Mutations at the interface of a nanobody designed against a DUF3168 protein

The starting design was a nanobody (VHH) of 119 residues, modelled against a DUF3168 domain-containing protein from Actinomycetes. All structures and binding outcomes described here came from computational prediction, and none was measured.

Target sequence: MLAEFRTTIAGALSTVEGVNGYAYRPATPRPGDAWPLLGSLERSEGVSFYVTWRVLIFLPQDERAASDWIDANYEAVVDALEPVGFVDRIEPVALNASGSDQLALQILMRGE

Starting nanobody: EVQLVESGGGLVQPGGSLTLSCAASGFTFSITLMAWYRQAPGKKRELVAGITTSGRTFYMDSVKGRFTISRDNAKNSVYLQMNSLRAEDTAVYYCAAVVITGDKVTLYWGQGTLVTVSS

Predicted starting complex, target first:
Amino acid sequence: MLAEFRTTIAGALSTVEGVNGYAYRPATPRPGDAWPLLGSLERSEGVSFYVTWRVLIFLPQDERAASDWIDANYEAVVDALEPVGFVDRIEPVALNASGSDQLALQILMRGE
Amino acid sequence: EVQLVESGGGLVQPGGSLTLSCAASGFTFSITLMAWYRQAPGKKRELVAGITTSGRTFYMDSVKGRFTISRDNAKNSVYLQMNSLRAEDTAVYYCAAVVITGDKVTLYWGQGTLVTVSS
């Protein structure tokens, strides 16, 4: 079930110091707040689908501080997610949910 | 009050087996994702295995095929069967409940049970 996997991702993220997992984006994210978004349902060979996830971590909103945060924490985040699924890509992104761009780290992963 | 009580740890030889148990109280167990974590000396606590409310399981790569997580909702208990144990499995093992309050996900921890794998 997608809801159960969402909780699993958020729980795994909450084991990382400085990261707070949420099942859904918090209304006012703070640096270290993390939540999964459904990325896509991808057709595999045959008739089944597999699920990809966009895991977002809200960063410090100063670009230097954001870079420092990523340097310090990305390995711990990947390690925490390893038992839950396969991490395909990690990239900084800009979110535009409040009419302005906000810095976040995006982790693209496939669920088990 | 959330309470998680682990048991079943001990000293075992490489290749041996142990079963860990965790008795839970203070929350609605049947709707709660449960997990086992471990922490070796000098290392960060890491997820070993988890089990969802529907019974779906997941494992860290190094324990797949050797460890099995299960739950018994009637007894409010979660178990970890550990087979083919290796020296690197030596750690304190923690039962965890993954509880959702609003949108925030919080982990509650037991006190841990020591597993030592040594010749």

Residues are numbered sequentially along each chain, without an antibody numbering scheme. The nanobody lay along the target's first helix. At one end, T52, T53 and S54 of CDR2 hydrogen bonded to target E4, while binder L33 and F58 rested against target T8. CDR3 covered the helix from T7 to S14 and reached the following loop, where binder D103 and V105 paired their backbones with target A23 and G21. The framework also took part, with Y37 and W109 against target T15, L47 and M60 against target P83, and D61 close to the similarly charged target E82.

1. The first variant carried F58H in CDR2, where the phenylalanine had rested against target T8. Predicted binding was weaker, and the start remained the working design. The variant could not be placed reliably on the target, so there were no new contacts to read. Histidine is smaller and more polar than phenylalanine, and it may have made a poorer partner for the threonine's methyl group.

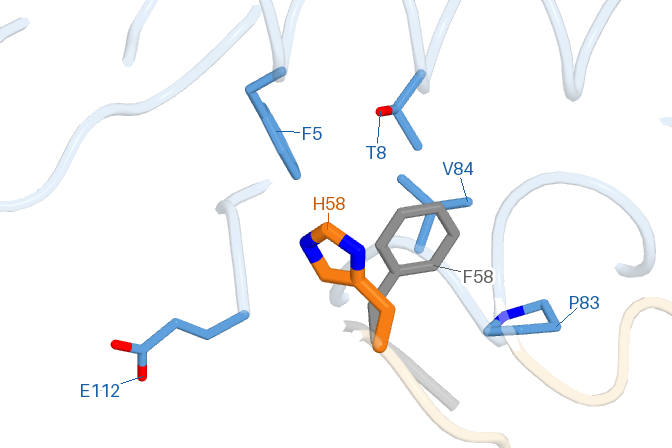
F58H is shown with the old side chain in gray, the new one in orange, and target F5, T8, P83, V84 and E112 in blue. These views use one predicted model apiece and draw its polar contacts as dashes; only those that persist from model to model count as bonds in the text.

2. L107K replaced a CDR3 leucine that lay over target G11 and S14. This variant was predicted to bind more weakly and was set aside. Its position on the target was uncertain. A glycine leaves the helix backbone exposed, and such a surface probably suits a compact nonpolar group better than a long side chain whose charge needs water or a partner.

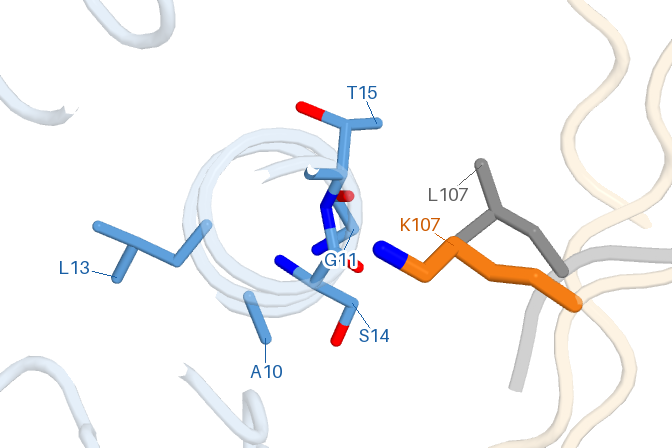
L107K is laid onto the earlier design's pose, beside target A10, G11, S14 and T15.

3. Y59H+L107Y changed the same leucine over target G11 and S14, along with a CDR2 tyrosine that only grazed target P83. Predicted affinity was lower, and neither mutation was kept. No dependable binding geometry emerged. A tyrosine at 107 may have been too bulky to lie so close to the helix, although its effect could not be separated from that of Y59H.

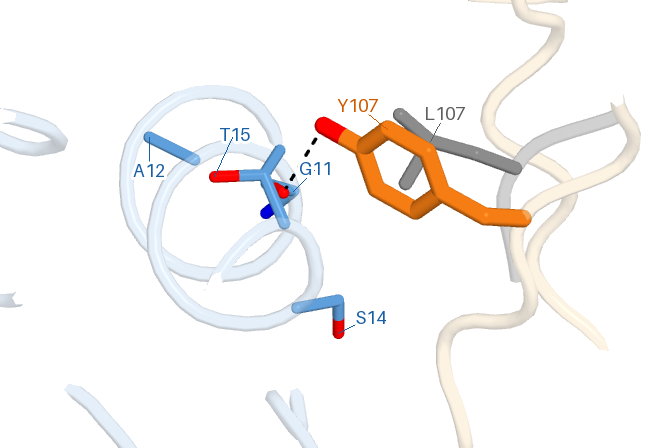
L107Y is shown with target G11, A12, S14 and T15.

4. In CDR1, L33N put an amide in place of a leucine that contacted target T8. Predicted binding was essentially unchanged, so the working design kept its leucine. The asparagine hydrogen bonded to target T7. Elsewhere, binder F58 met target F5, and binder D61 lay against target E82 and gained a backbone hydrogen bond with it. These additions brought no net benefit, perhaps because they only repaid the lost nonpolar contact and the cost of taking an amide out of water.

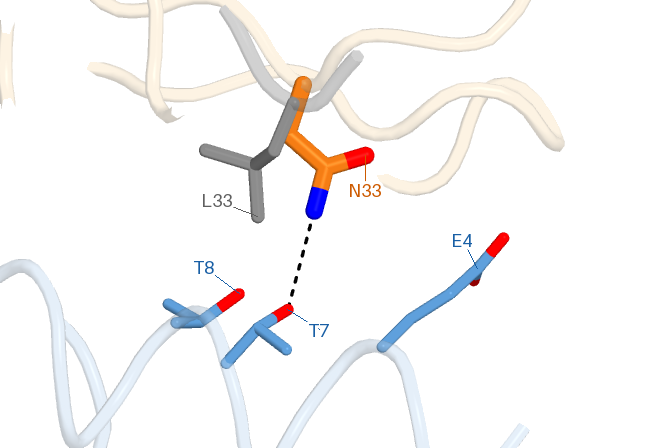
L33N appears alongside target E4, T7 and T8.

5. R56Y+Y59P altered two peripheral CDR2 residues: the arginine had brushed target E4, F5 and E112, and the tyrosine had brushed P83. The pair reduced predicted binding and was dropped. The complex was too uncertain to interpret. Removing a positive charge near the target's glutamates could have hurt, as could putting a proline into a β-strand, and this variant did not distinguish the two.

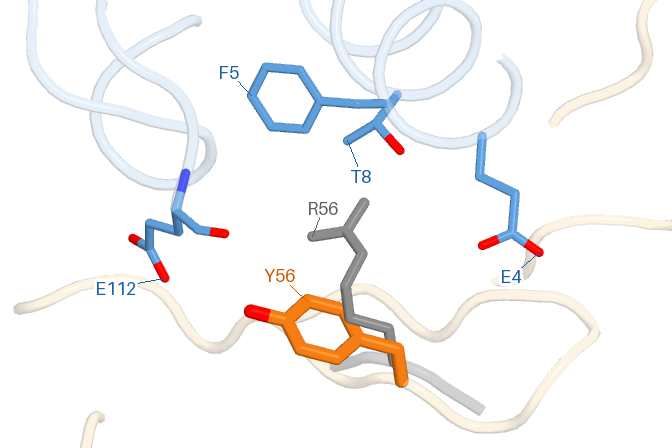
R56Y is superimposed on the earlier design's pose, with target E4, F5, T8 and E112.

6. T52F exchanged a CDR2 threonine that both touched target E4 and hydrogen bonded to it. Predicted affinity stayed about the same, and the threonine was retained. The ring could not make that hydrogen bond, but it lay against target E4 and T8. The broader contact plausibly made up for the lost polar one, suggesting that the hydroxyl at 52 was replaceable.

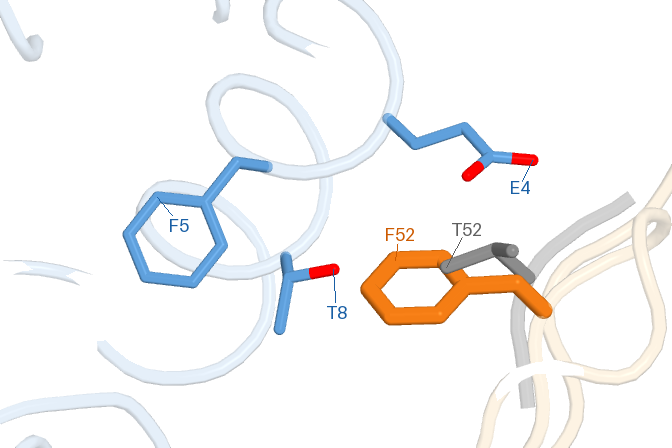
T52F is drawn next to target E4, F5 and T8.

7. K104L changed a CDR3 lysine that leaned on Y22 in the target's loop. Binding was predicted to be weaker, so the lysine stayed. The variant had no well-defined placement, which left the cause open. Lysine can lay its methylene chain along an aromatic ring while keeping its charge in water, and a shorter, branched leucine may not have reproduced that arrangement.

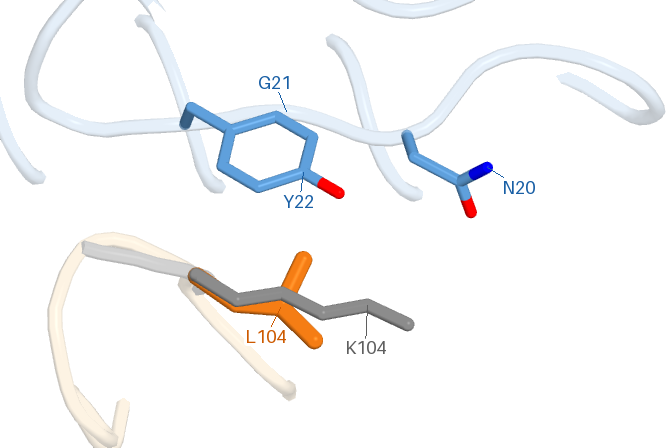
K104L is shown with target loop residues N20, G21 and Y22.

8. T52K+D103W combined a change to the threonine bonded to target E4 with one in CDR3, where the aspartate contacted target Y24 and paired its backbone with A23. Predicted affinity fell, and the working design stood. No trustworthy arrangement of the chains was found, so nothing showed that the lysine reached E4 or that the tryptophan stacked on Y24. Either mutation could have been responsible, however complementary each looked on paper.

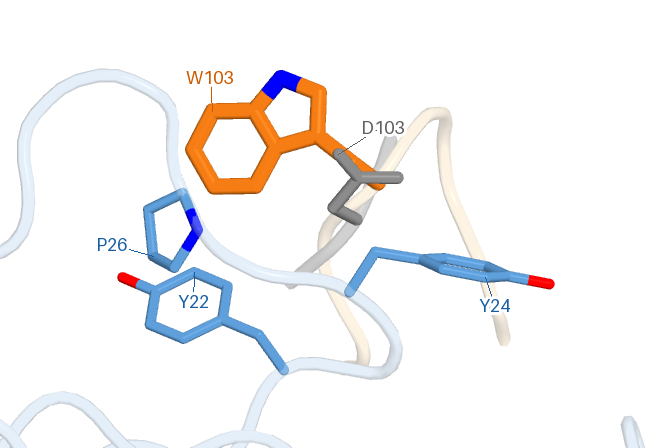
D103W is seen with target Y22, Y24 and P26.

9. D103W+V105W again replaced the aspartate beside target A23 and Y24, together with a valine that sat against target A10 and Y22 and used its backbone to hydrogen bond with S14 and G21. The variant was predicted to bind more weakly and was not carried forward. Its docking was unresolved. Backbone pairing needs the chains to approach closely, and two large indoles may have prevented that, although neither mutation was tested alone.

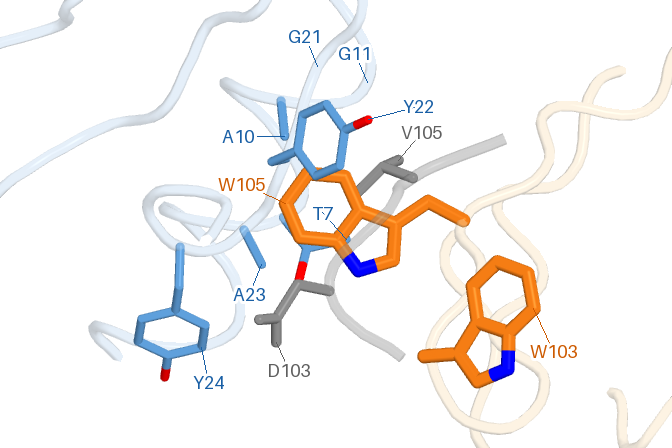
D103W+V105W is laid onto the earlier design's pose, among target T7, A10, G11, G21, Y22, A23 and Y24.

10. I100E introduced a carboxylate where a CDR3 isoleucine had touched target T7. Predicted binding improved, and this variant became the working design. The glutamate kept the contact with T7 and added a hydrogen bond to it. Binder K44 also formed a salt bridge with target D79, and binder K104 reached target N20. Threonine offers both a methyl and a hydroxyl, and glutamate probably suited it by supplying a short aliphatic stretch as well as an acceptor.

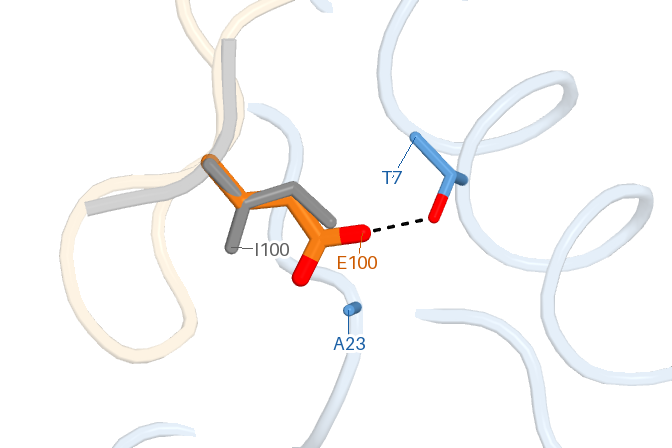
I100E is shown near target T7 and A23.

11. L33V+V98F changed two residues that made only glancing contact in the new working design, L33 with target E4 and T8, and V98 of CDR3 with target T7 and G11. Predicted affinity was far higher, and both mutations were adopted. F98 spread over target T7, T8 and G11, while V33 settled against T7. Binder T53 gained a backbone hydrogen bond to target E4, F58 reached target V84 and V105 reached target T7, although R56 lost a contact with target M1. The ring likely filled the hollow left by the glycine, and the smaller residue at 33 may have made room for it, but the gain belonged to the pair.

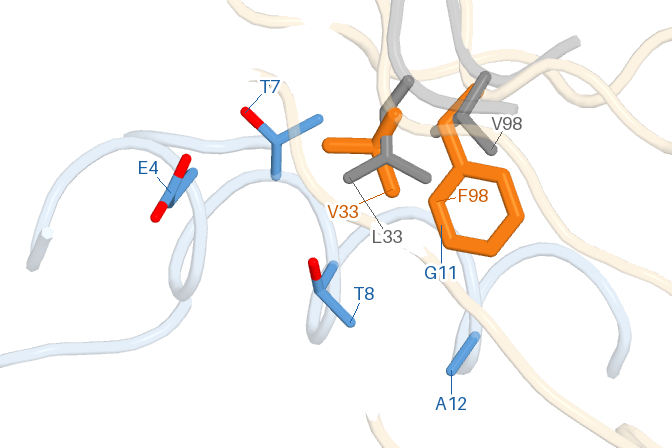
L33V+V98F is drawn with target E4, T7, T8, G11 and A12.

12. F98L swapped the ring lying across target T7, T8 and G11 for an aliphatic side chain, with V33 left in place. Predicted binding was far weaker, so F98 stayed. Leucine still touched T7 and G11 but no longer T8. The backbone bond from binder T53 to target E4 and the contact of binder F58 with target V84 both disappeared, and binder D61 was no longer close to target E82. This isolated the importance of position 98, where hydrophobicity alone seemed insufficient and a broad, flat ring probably helped seat the neighbouring CDR2.

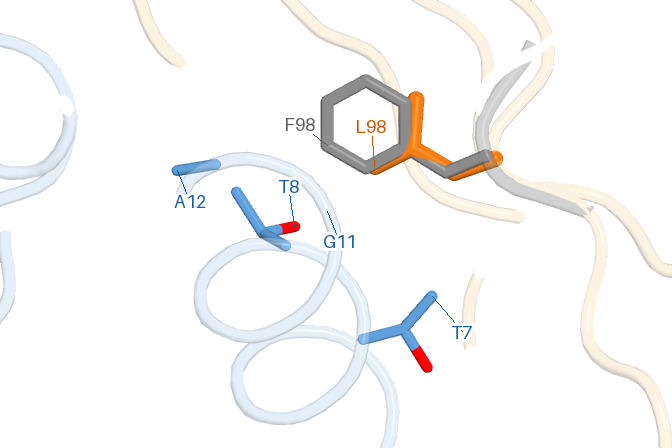
F98L appears beside target T7, T8, G11 and A12.

13. L107V shortened the CDR3 leucine, which by this stage rested only on target G11. The variant was predicted to bind more tightly and became the working design. Valine contacted both G11 and T15, and binder F98 now reached target A12. A compact, β-branched side chain may have let CDR3 fit more closely against the helix, which would agree with the poorer results for the variants carrying lysine or tyrosine here.

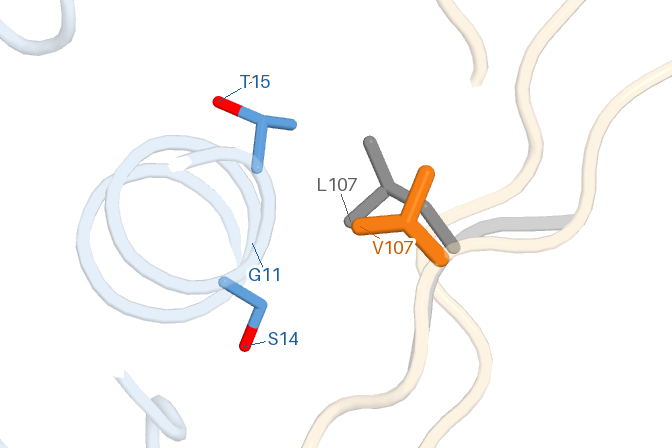
L107V is shown with target G11, S14 and T15.

14. F58S removed the CDR2 ring that now bridged target T8 and V84. Predicted binding was reduced, and the mutation was discarded. Serine made no consistent contact with the target. Binder V107 picked up target S14, but F98 lost target A12, and D61 was no longer near target E82. As with histidine, a smaller and more polar residue apparently could not cover the nonpolar surface between the two helices.

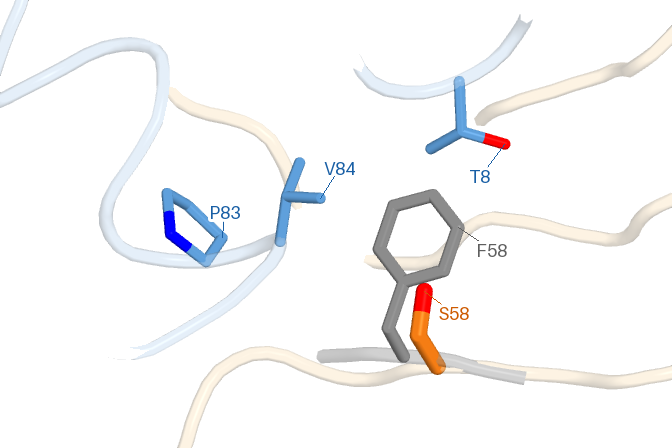
F58S is seen beside target T8, P83 and V84.

15. R56P+F58W enlarged the ring between target T8 and V84 and replaced the arginine, which in the working design lay against target M1 and hydrogen bonded to the backbone of E112. Predicted affinity was lower, leaving the working design as it was. Proline only skimmed M1, and tryptophan kept T8 without V84. The shifts at binder D61, F98 and V107 matched those seen with F58S, hinting that tryptophan also fitted imperfectly. The lost arginine contacts or the proline's rigidity could equally have caused the decline.

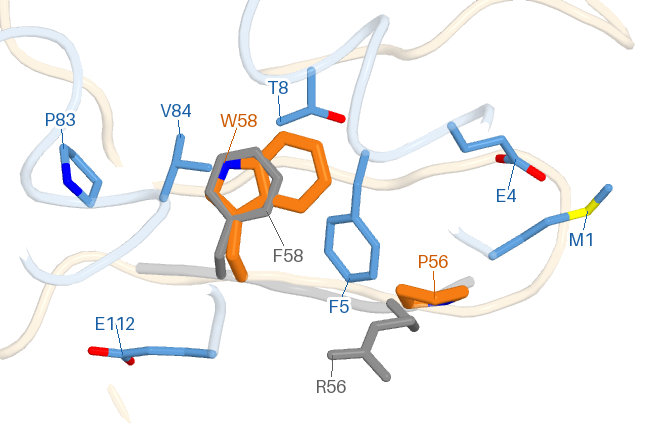
R56P+F58W is drawn among target M1, E4, F5, T8, P83, V84 and E112.

16. K104N shortened the CDR3 lysine that lay along target N20 and Y22. Weaker binding was predicted, and the lysine was kept. Asparagine maintained the contact with Y22 but lost N20. Since both a nonpolar and a polar replacement had fared worse, lysine's reach, possibly together with its charge, seemed to matter here.

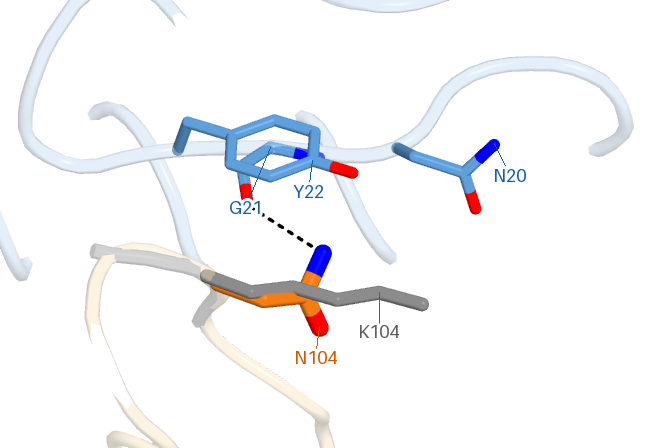
K104N is shown alongside target N20, G21 and Y22.

The best design overall was variant 13, which carried L33V+V98F+I100E+L107V relative to the start. Its predicted binding was far stronger than that of the starting nanobody, and its interface was modelled with confidence.

Final nanobody: EVQLVESGGGLVQPGGSLTLSCAASGFTFSITVMAWYRQAPGKKRELVAGITTSGRTFYMDSVKGRFTISRDNAKNSVYLQMNSLRAEDTAVYYCAAFVETGDKVTVYWGQGTLVTVSS

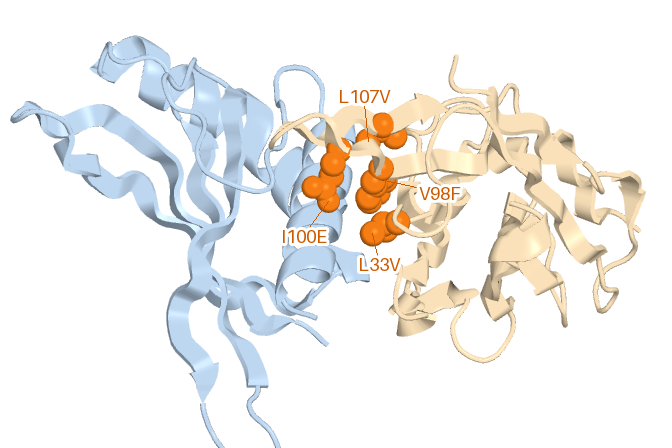
The whole final complex is shown with the target in pale blue, the binder in pale orange, and the side chains that differ from the start as orange spheres.

For this target, the predictions favored a binder that closely matched the first helix around T7, T8 and G11. The clearest preference was for phenylalanine at binder position 98, lying over the glycine. Around it, they favored a compact valine at 107 against target G11 and T15, a glutamate at 100 to hydrogen bond with target T7, and a phenylalanine at 58 spanning target T8 and V84. Along the target's loop, the long lysine at 104 did better than either replacement. Positions 33 and 52 each tolerated a quite different side chain, and the separate contribution of V33 remained unknown.

The best design also preserved the CDR2 hydrogen bonds to target E4, the contacts of R56 with target M1 and E112, the backbone pairing of D103 and V105 with the target's loop, and the framework contacts with target T15 and P83. The predictions argued against leucine at 98, smaller polar residues at 58, lysine at 107 and shorter side chains at 104. They also disfavored variants with prolines in CDR2, lysine at 52, or bulkier aromatics at 56, 58, 103, 105 and 107, although those warnings were less certain because each came from paired mutations.